Mutations in a nanobody directed at an antitoxin-domain protein

The target was an antitoxin Xre/MbcA/ParS-like toxin-binding domain-containing protein.

Target sequence: MAWTLTVDRVIAPRDAASLRDPLPLLERLQRAFGQRAVSRLLDVGAGTVANWMSGKRSMSAPMIKRVIDLHDVFSRALQIYEPQVVVDWLLGNDRYLDGRRPIDVLVLEGAGPLVEALDGHASLGYP

Starting nanobody, numbered sequentially along the chain: DVQLVESGGGLVQPGGSLRLSCAASESLSEDSPVAWYRQGPGEQRELVAVIYHGGIIRYADSVKGRFTISRDNAKNMVYLLMSNLRPEDTAVYYCNRGKNSPWGQGTQVTVSS

Predicted structure:
Amino acid sequence: MAWTLTVDRVIAPRDAASLRDPLPLLERLQRAFGQRAVSRLLDVGAGTVANWMSGKRSMSAPMIKRVIDLHDVFSRALQIYEPQVVVDWLLGNDRYLDGRRPIDVLVLEGAGPLVEALDGHASLGYP
Amino acid sequence: DVQLVESGGGLVQPGGSLRLSCAASESLSEDSPVAWYRQGPGEQRELVAVIYHGGIIRYADSVKGRFTISRDNAKNMVYLLMSNLRPEDTAVYYCNRGKNSPWGQGTQVTVSS
Repeated sequence: MAWTLTVDRVIAPRDAASLRDPLPLLERLQRAFGQRAVSRLLDVGAGTVANWMSGKRSMSAPMIKRVIDLHDVFSRALQIYEPQVVVDWLLGNDRYLDGRRPIDVLVLEGAGPLVEALDGHASLGYP
Repeated sequence: DVQLVESGGGLVQPGGSLRLSCAASESLSEDSPVAWYRQGPGEQRELVAVIYHGGIIRYADSVKGRFTISRDNAKNMVYLLMSNLRPEDTAVYYCNRGKNSPWGQGTQVTVSS
């Protein structure tokens, strides 16, 4: 088994804290993972993401929080995994989460359990 | 969006029981996770219980062993059976499909002697 940590994919805590506007965070997610993956993770159409980025539509408060939470999880996960592995993990089932989908846990319980799962992955060297 | 409406709250003595209901405007049998949250006076809203796809259930430590979440897909209902209630369980209770979904009005539970 192999793993790769790329420092260039780590989003610094100051950048996350200073970027309360969700659009810069969404742009970073899109650059790292592509619009298609971001649309799947946010469960919206590809046109919706584009309309948010262009300013033609505003994001709802729940969606803003989801983008912020997702960005935080990605910042941590990219210390361990390549972007595609992170996407596959979020949309798949995680044994450390008792078979739950990480994306569902993020939405319902918040980022904490995912951070704990990622700590477990780092100890075992795989998702 | 599926609208969720809470009901079943009320005034109850310590040690008592209540069953809260979460009614959906359309089917929840499409395997959407549903959670119960509560917010006490001057407190932040906190997770109480959640039921995931496949029937996987999680509880907050403060209610584990006393509360039971369940789902009736035929009736589009999710329930929270609360037993052995304590004054600290006093709160407005909300059901929701996630922290980022619109909140309902909630249902007040008051545990008082």

Nothing was measured in the laboratory, and all structures and effects on binding are a model's predictions.

The first variant carried N100→L in the nanobody's CDR3, and predicted binding was essentially unchanged. The asparagine had lain against target P62 and R66 and formed a hydrogen bond to the backbone of P62. Leucine, which has no polar side-chain atoms, gave up that bond but kept both neighbors and also touched target M63. The added nonpolar contact may have roughly offset the lost bond. The starting design remained the reference, the best design so far and the parent of the next variant.

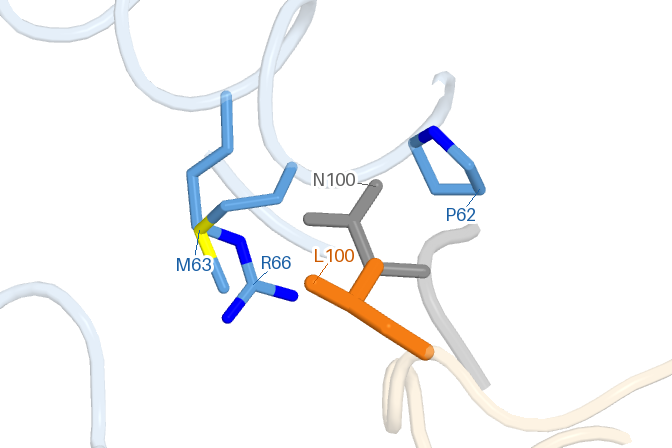
N100→L beside target P62, M63 and R66, with the old binder laid onto the new pose and, as in all close-ups, the old side chain gray, the new one orange and target residues blue. Each close-up shows one of several predicted models, with close polar atoms joined by dashes; only those that persist from model to model count as bonds in the text.

Y52→K, in CDR2, gave a poorer predicted binder. The tyrosine had rested against target R100, D104, V105 and L108 and was hydrogen-bonded to E109. With lysine, the model could not place the nanobody with confidence, so the new contacts were unknown. A positive charge might seem suited to the nearby acidic residues, but a thin, flexible chain probably could not replace the broad face of a ring.

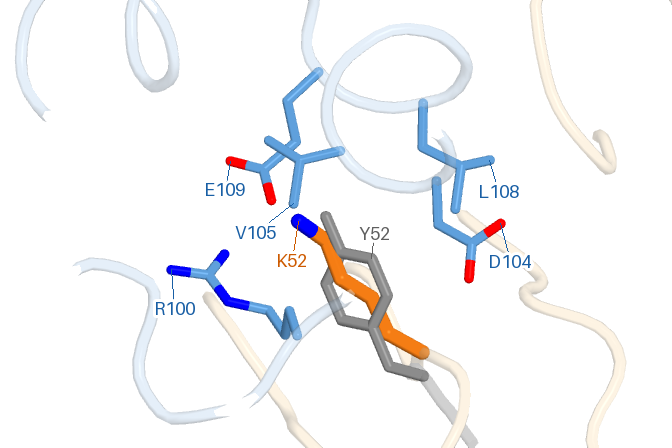
Y52→K, laid onto the earlier pose, with target R100, D104, V105, L108 and E109.

Y52→L was expected to reduce affinity as well, and it too left the binding geometry uncertain. Leucine is a reasonable partner for target V105 and L108, but it is shorter than tyrosine, is not flat and cannot form a hydrogen bond to E109. Hydrophobic character alone was evidently insufficient here.

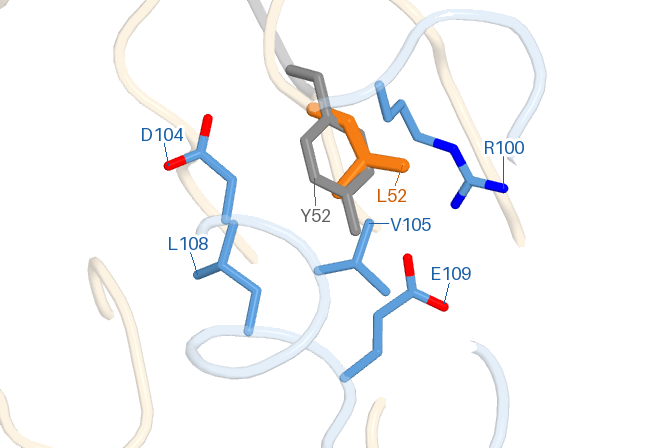
Y52→L, laid onto the earlier pose, among target R100, D104, V105, L108 and E109.

The CDR3 mutation R97→F had a neutral predicted effect. The arginine had only grazed target V107 and L108, and phenylalanine made no lasting contact with the target, despite those nonpolar residues nearby. Elsewhere, nanobody K99 lost its backbone hydrogen bond with target V107, and nanobody N100 lost contact with target P62. The contacts did not explain why these losses cost so little. The mutation was not kept.

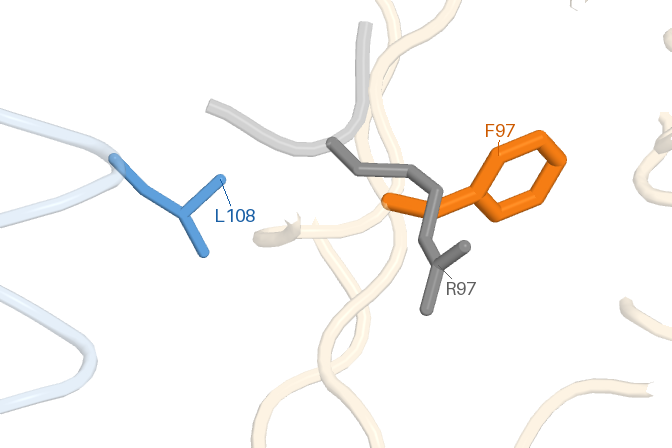
R97→F near target L108.

With K99→R, also in CDR3, predicted binding was improved. The lysine had touched target E109 and formed a backbone-to-backbone hydrogen bond with V107. Arginine kept both interactions, added a salt bridge to target D69 and lay along V107, L108 and G110. Its neighbor, nanobody N100, gained a hydrogen bond to target D69 while losing contact with R66.

Since lysine and arginine carry the same charge, the gain probably came from geometry. Arginine reaches farther, and its flat guanidinium group can both pair with a carboxylate and lie against a protein surface. This variant became the reference.

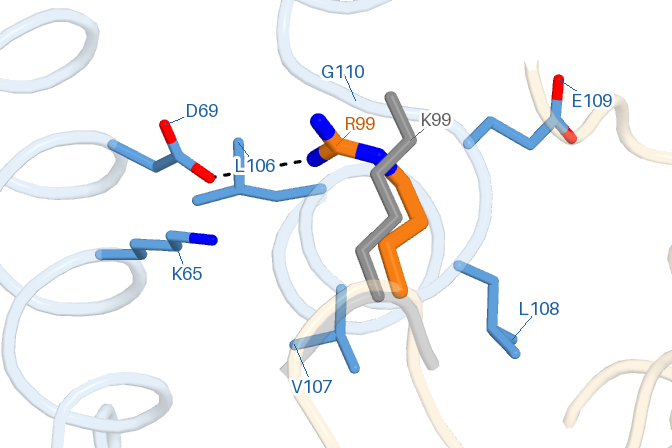
K99→R with target K65, D69 and the stretch from L106 to G110.

The predicted effect of R58→M, in CDR2, was negative. In the reference, this arginine formed a salt bridge with target D98 while lying against target R100, a residue of like charge. Methionine removed the possible repulsion together with the salt bridge, and no reliable binding mode emerged. The attraction to D98 may have been worth more than the neighboring positive charge cost. R58 was retained.

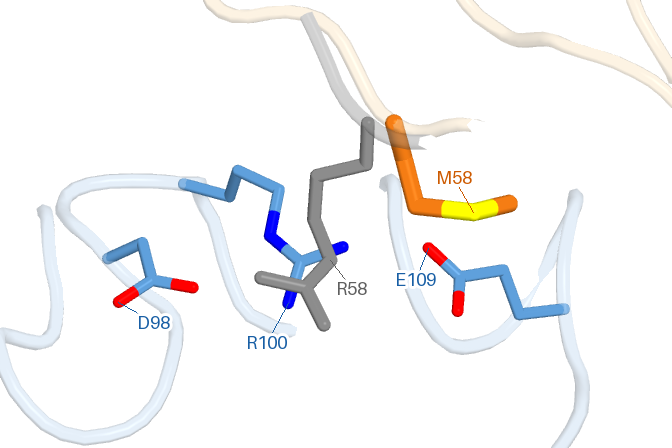
R58→M near target D98, R100 and E109.

S101→A, in the nanobody's CDR3, left predicted binding about where it had been. The serine had only brushed target R66, and alanine had no consistent contact with the target. The hydroxyl therefore seemed to contribute little, as is common at the rim of an interface, where water can satisfy a polar group.

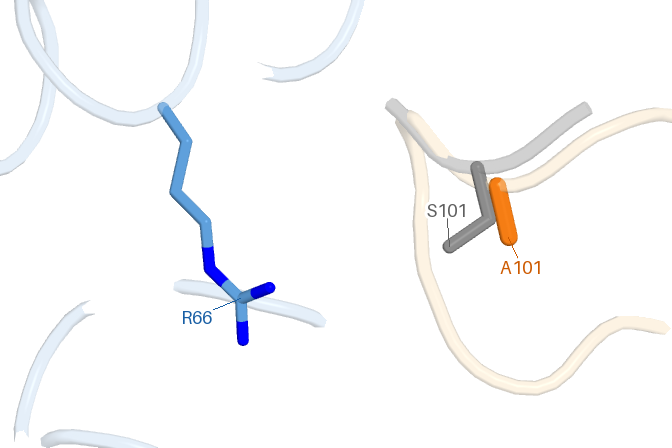
S101→A near target R66.

S101→P likewise made no appreciable difference to predicted affinity. Proline rested against target P62, in place of the serine's marginal contact with R66. It also restricts the backbone, but neither that constraint nor the new contact brought a net benefit. Position 101 appeared tolerant of small residues, and the reference kept its serine.

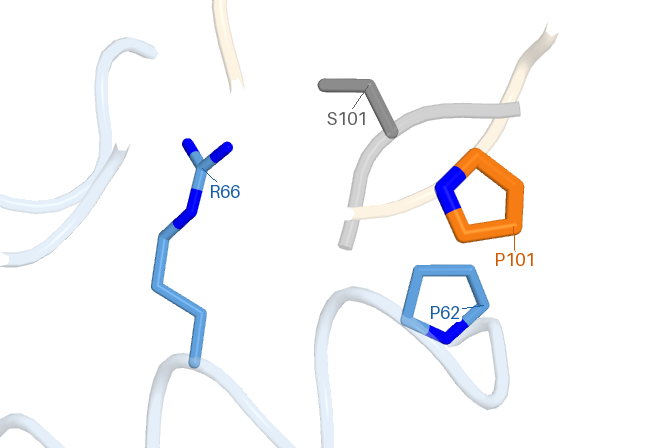
S101→P with target P62 and R66.

V50→W, in CDR2, produced a far poorer predicted binder. The valine had sat against target L108, a residue also contacted by nanobody P33 and Y52. The tryptophan variant could not be positioned reliably on the target. A plausible explanation was crowding, since a large, rigid indole in space suited to valine could keep the surrounding residues from closing around L108.

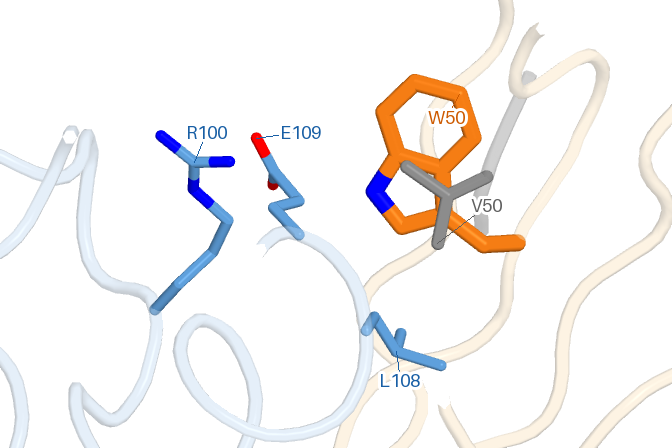
V50→W beside target R100, L108 and E109.

Predicted binding was sharply reduced by Y52→Q. In the reference, the tyrosine spread over target R100, D104, V105, L108 and E109 and retained its hydrogen bond to E109. Glutamine can also donate a hydrogen bond, but it offers little nonpolar surface, and the variant had no well-defined placement. Hydrogen-bonding capacity did not seem to compensate for loss of the ring.

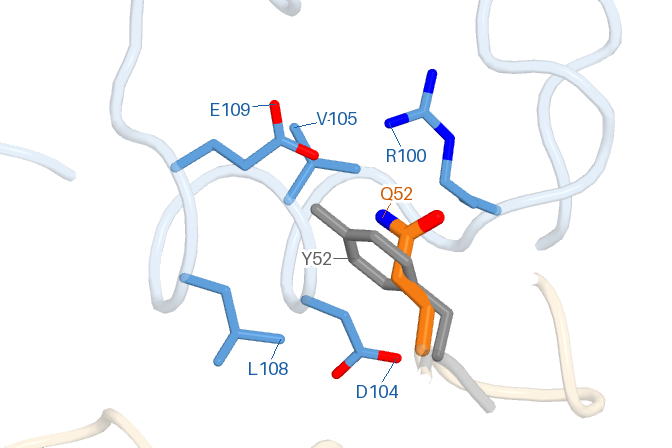
Y52→Q, laid onto the earlier pose, with target R100, D104, V105, L108 and E109.

V50→Y was expected to reduce affinity greatly. The valine's compact contact with target L108 again gave way to a complex that could not be modelled with confidence. Tyrosine and tryptophan differ in shape and polar groups, but both are much larger than valine, which strengthened the inference that position 50 had little room to spare.

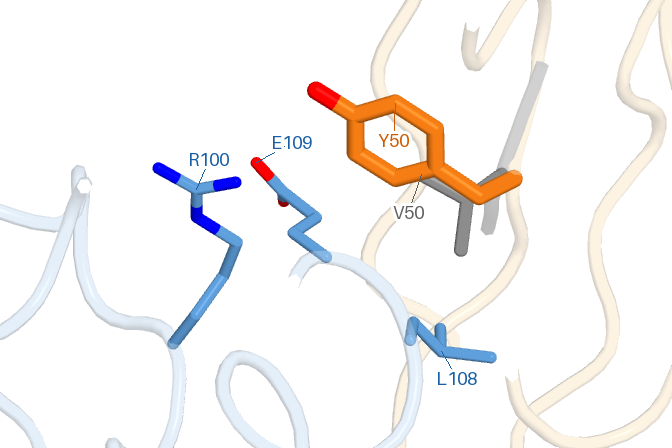
V50→Y beside target R100, L108 and E109.

For Y52→A, the predicted effect was strongly negative. Cutting the side chain back to a methyl group removed both the hydroxyl that bonded to target E109 and the ring that covered V105, L108 and their neighbors. No dependable arrangement of the two proteins was found. Because alanine introduces neither bulk nor charge, the result suggested that the tyrosine itself supplied much of the modelled binding. Y52 stayed in the reference.

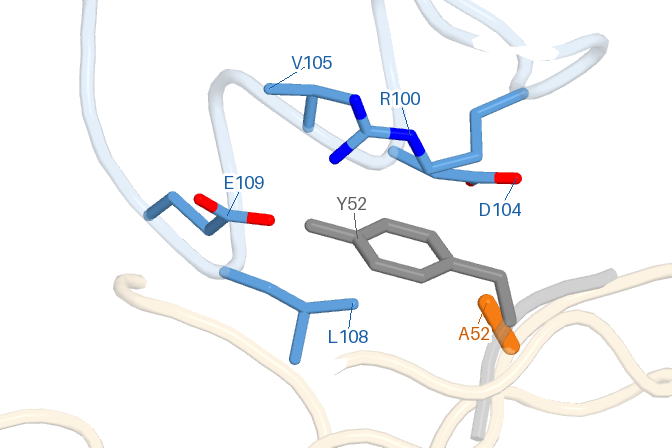
Y52→A, laid onto the earlier pose, facing target R100, D104, V105, L108 and E109.

N100→Y, in CDR3, gave a far better predicted binder. In the reference, the asparagine touched target P62 and K65 and was hydrogen-bonded to D69. Tyrosine left P62 but lay against target K65, R66, D69 and V107, and it too formed a hydrogen bond to D69.

An aromatic ring can rest on the long hydrocarbon portions of lysine and arginine, while a hydroxyl suits a carboxylate. Tyrosine thus probably succeeded by enlarging the contact surface without sacrificing the polar interaction. Leucine offered neither ring nor hydroxyl, although it had been tried before K99→R and so was not a strict comparison. The Y100 variant became the reference.

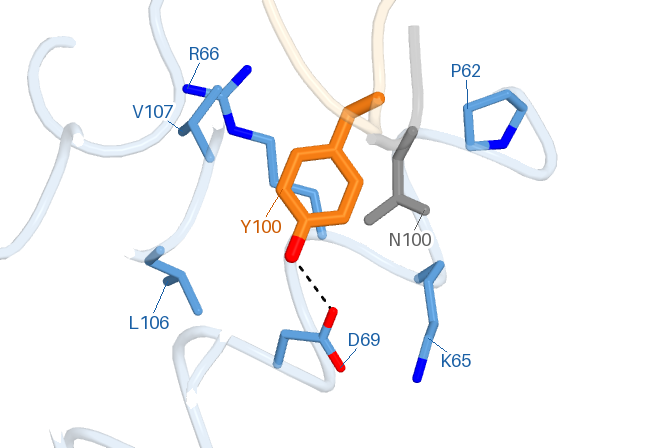
N100→Y with target P62, K65, R66, D69, L106 and V107.

Y52→W was expected to enhance affinity. Tryptophan covered the same target residues as tyrosine, namely R100, D104, V105, L108 and E109, but made no hydrogen bond to E109. That bond was therefore dispensable, and a broad aromatic face seemed the better explanation for the preferences at this position.

Contacts also shifted elsewhere. In CDR1, nanobody S29 gained a hydrogen bond to target D43, and nanobody E30 formed salt bridges with target R40 and R101. Meanwhile, nanobody Y37 lost its hydrogen bond to the backbone of target L108, and nanobody L47 and V50 drew away from target E109 and L108, respectively. The larger ring may have reseated the nanobody, so the gain could not be assigned to local packing alone. W52 was carried into the new reference.

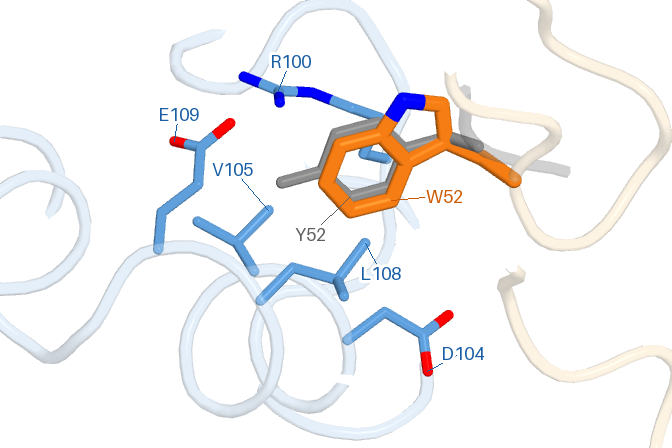
Y52→W against target R100, D104, V105, L108 and E109.

R99→N, in the nanobody's CDR3, reduced predicted binding. Although close to the like charge of target K65, the arginine had formed a salt bridge with D69 and a hydrogen bond to the backbone of L106, and had lain along V107 through G110. Asparagine preserved only the backbone-to-backbone hydrogen bond with V107, which does not require a particular side chain. The salt bridges from nanobody E30 to target R40 and R101 also disappeared. A short, neutral residue apparently lacked the reach and charge that this site favored, and R99 was kept.

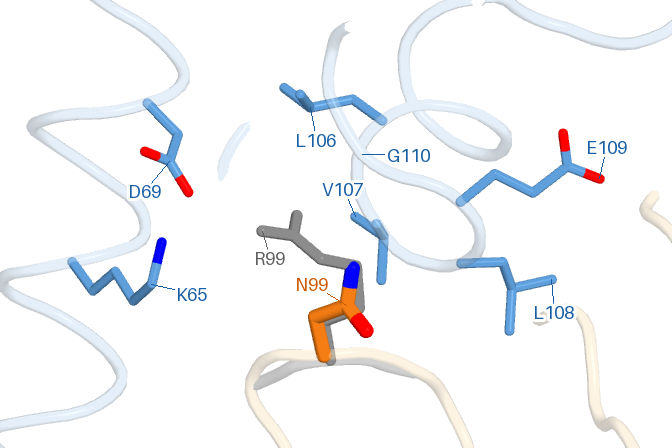
R99→N with target K65, D69 and the stretch from L106 to G110.

W52→L yielded a much poorer predicted binder. Where tryptophan had covered the target patch from R100 to E109, leucine only skimmed R100, D104 and L108. Nanobody E30 lost its salt bridges, and nanobody I56 lost contact with target G99. Nanobody V50 returned to target L108, and new hydrogen bonds joined the backbone of nanobody D31 to target R101 and nanobody S32 to target D43. These gains did not make up the loss, again suggesting a need for a large aromatic surface at position 52.

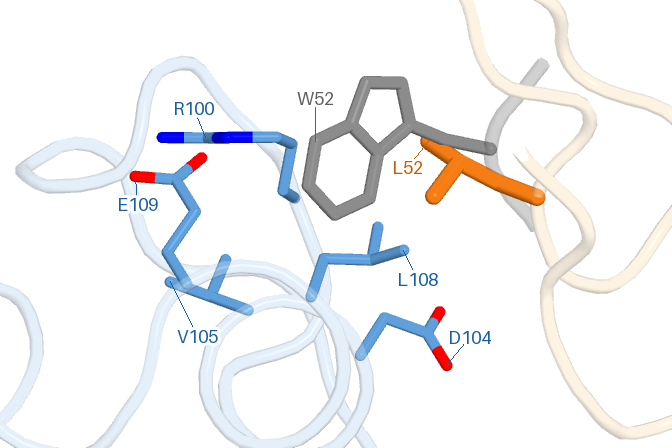
W52→L with target R100, D104, V105, L108 and E109.

The best design overall combined K99→R, N100→Y and Y52→W. It was a far better predicted binder than the starting nanobody, and its interface was modelled with confidence.

Final sequence: DVQLVESGGGLVQPGGSLRLSCAASESLSEDSPVAWYRQGPGEQRELVAVIWHGGIIRYADSVKGRFTISRDNAKNMVYLLMSNLRPEDTAVYYCNRGRYSPWGQGTQVTVSS

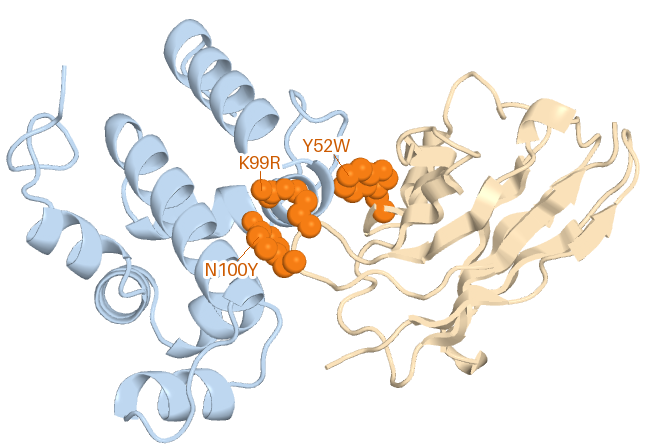
The final complex, with the target pale blue, the nanobody pale orange and the side chains that differ from the start shown as orange spheres.

For this target, the predictions favored an interface carried by nanobody positions 52, 99 and 100. Position 52 called for a large aromatic residue, tryptophan over tyrosine, to cover target R100 and the helical surface formed by D104, V105, L108 and E109. Position 99 was best served by arginine, which reached target D69 while lying along V107 through G110. Position 100 favored tyrosine, which rested against target K65, R66 and V107 and hydrogen-bonded to D69.

Around this core, the predictions supported keeping nanobody R58 opposite target D98 and a compact valine at position 50. The final model also paired nanobody E30 with target R40 and R101, and nanobody R97 with target D43, though the value of those salt bridges was not isolated. The substitutions tried at nanobody positions 97 and 101 offered no gain. The changes to avoid, as far as the predictions went, were nonaromatic residues at 52, bulky aromatic residues at 50, and neutral replacements for the arginines at 58 and 99.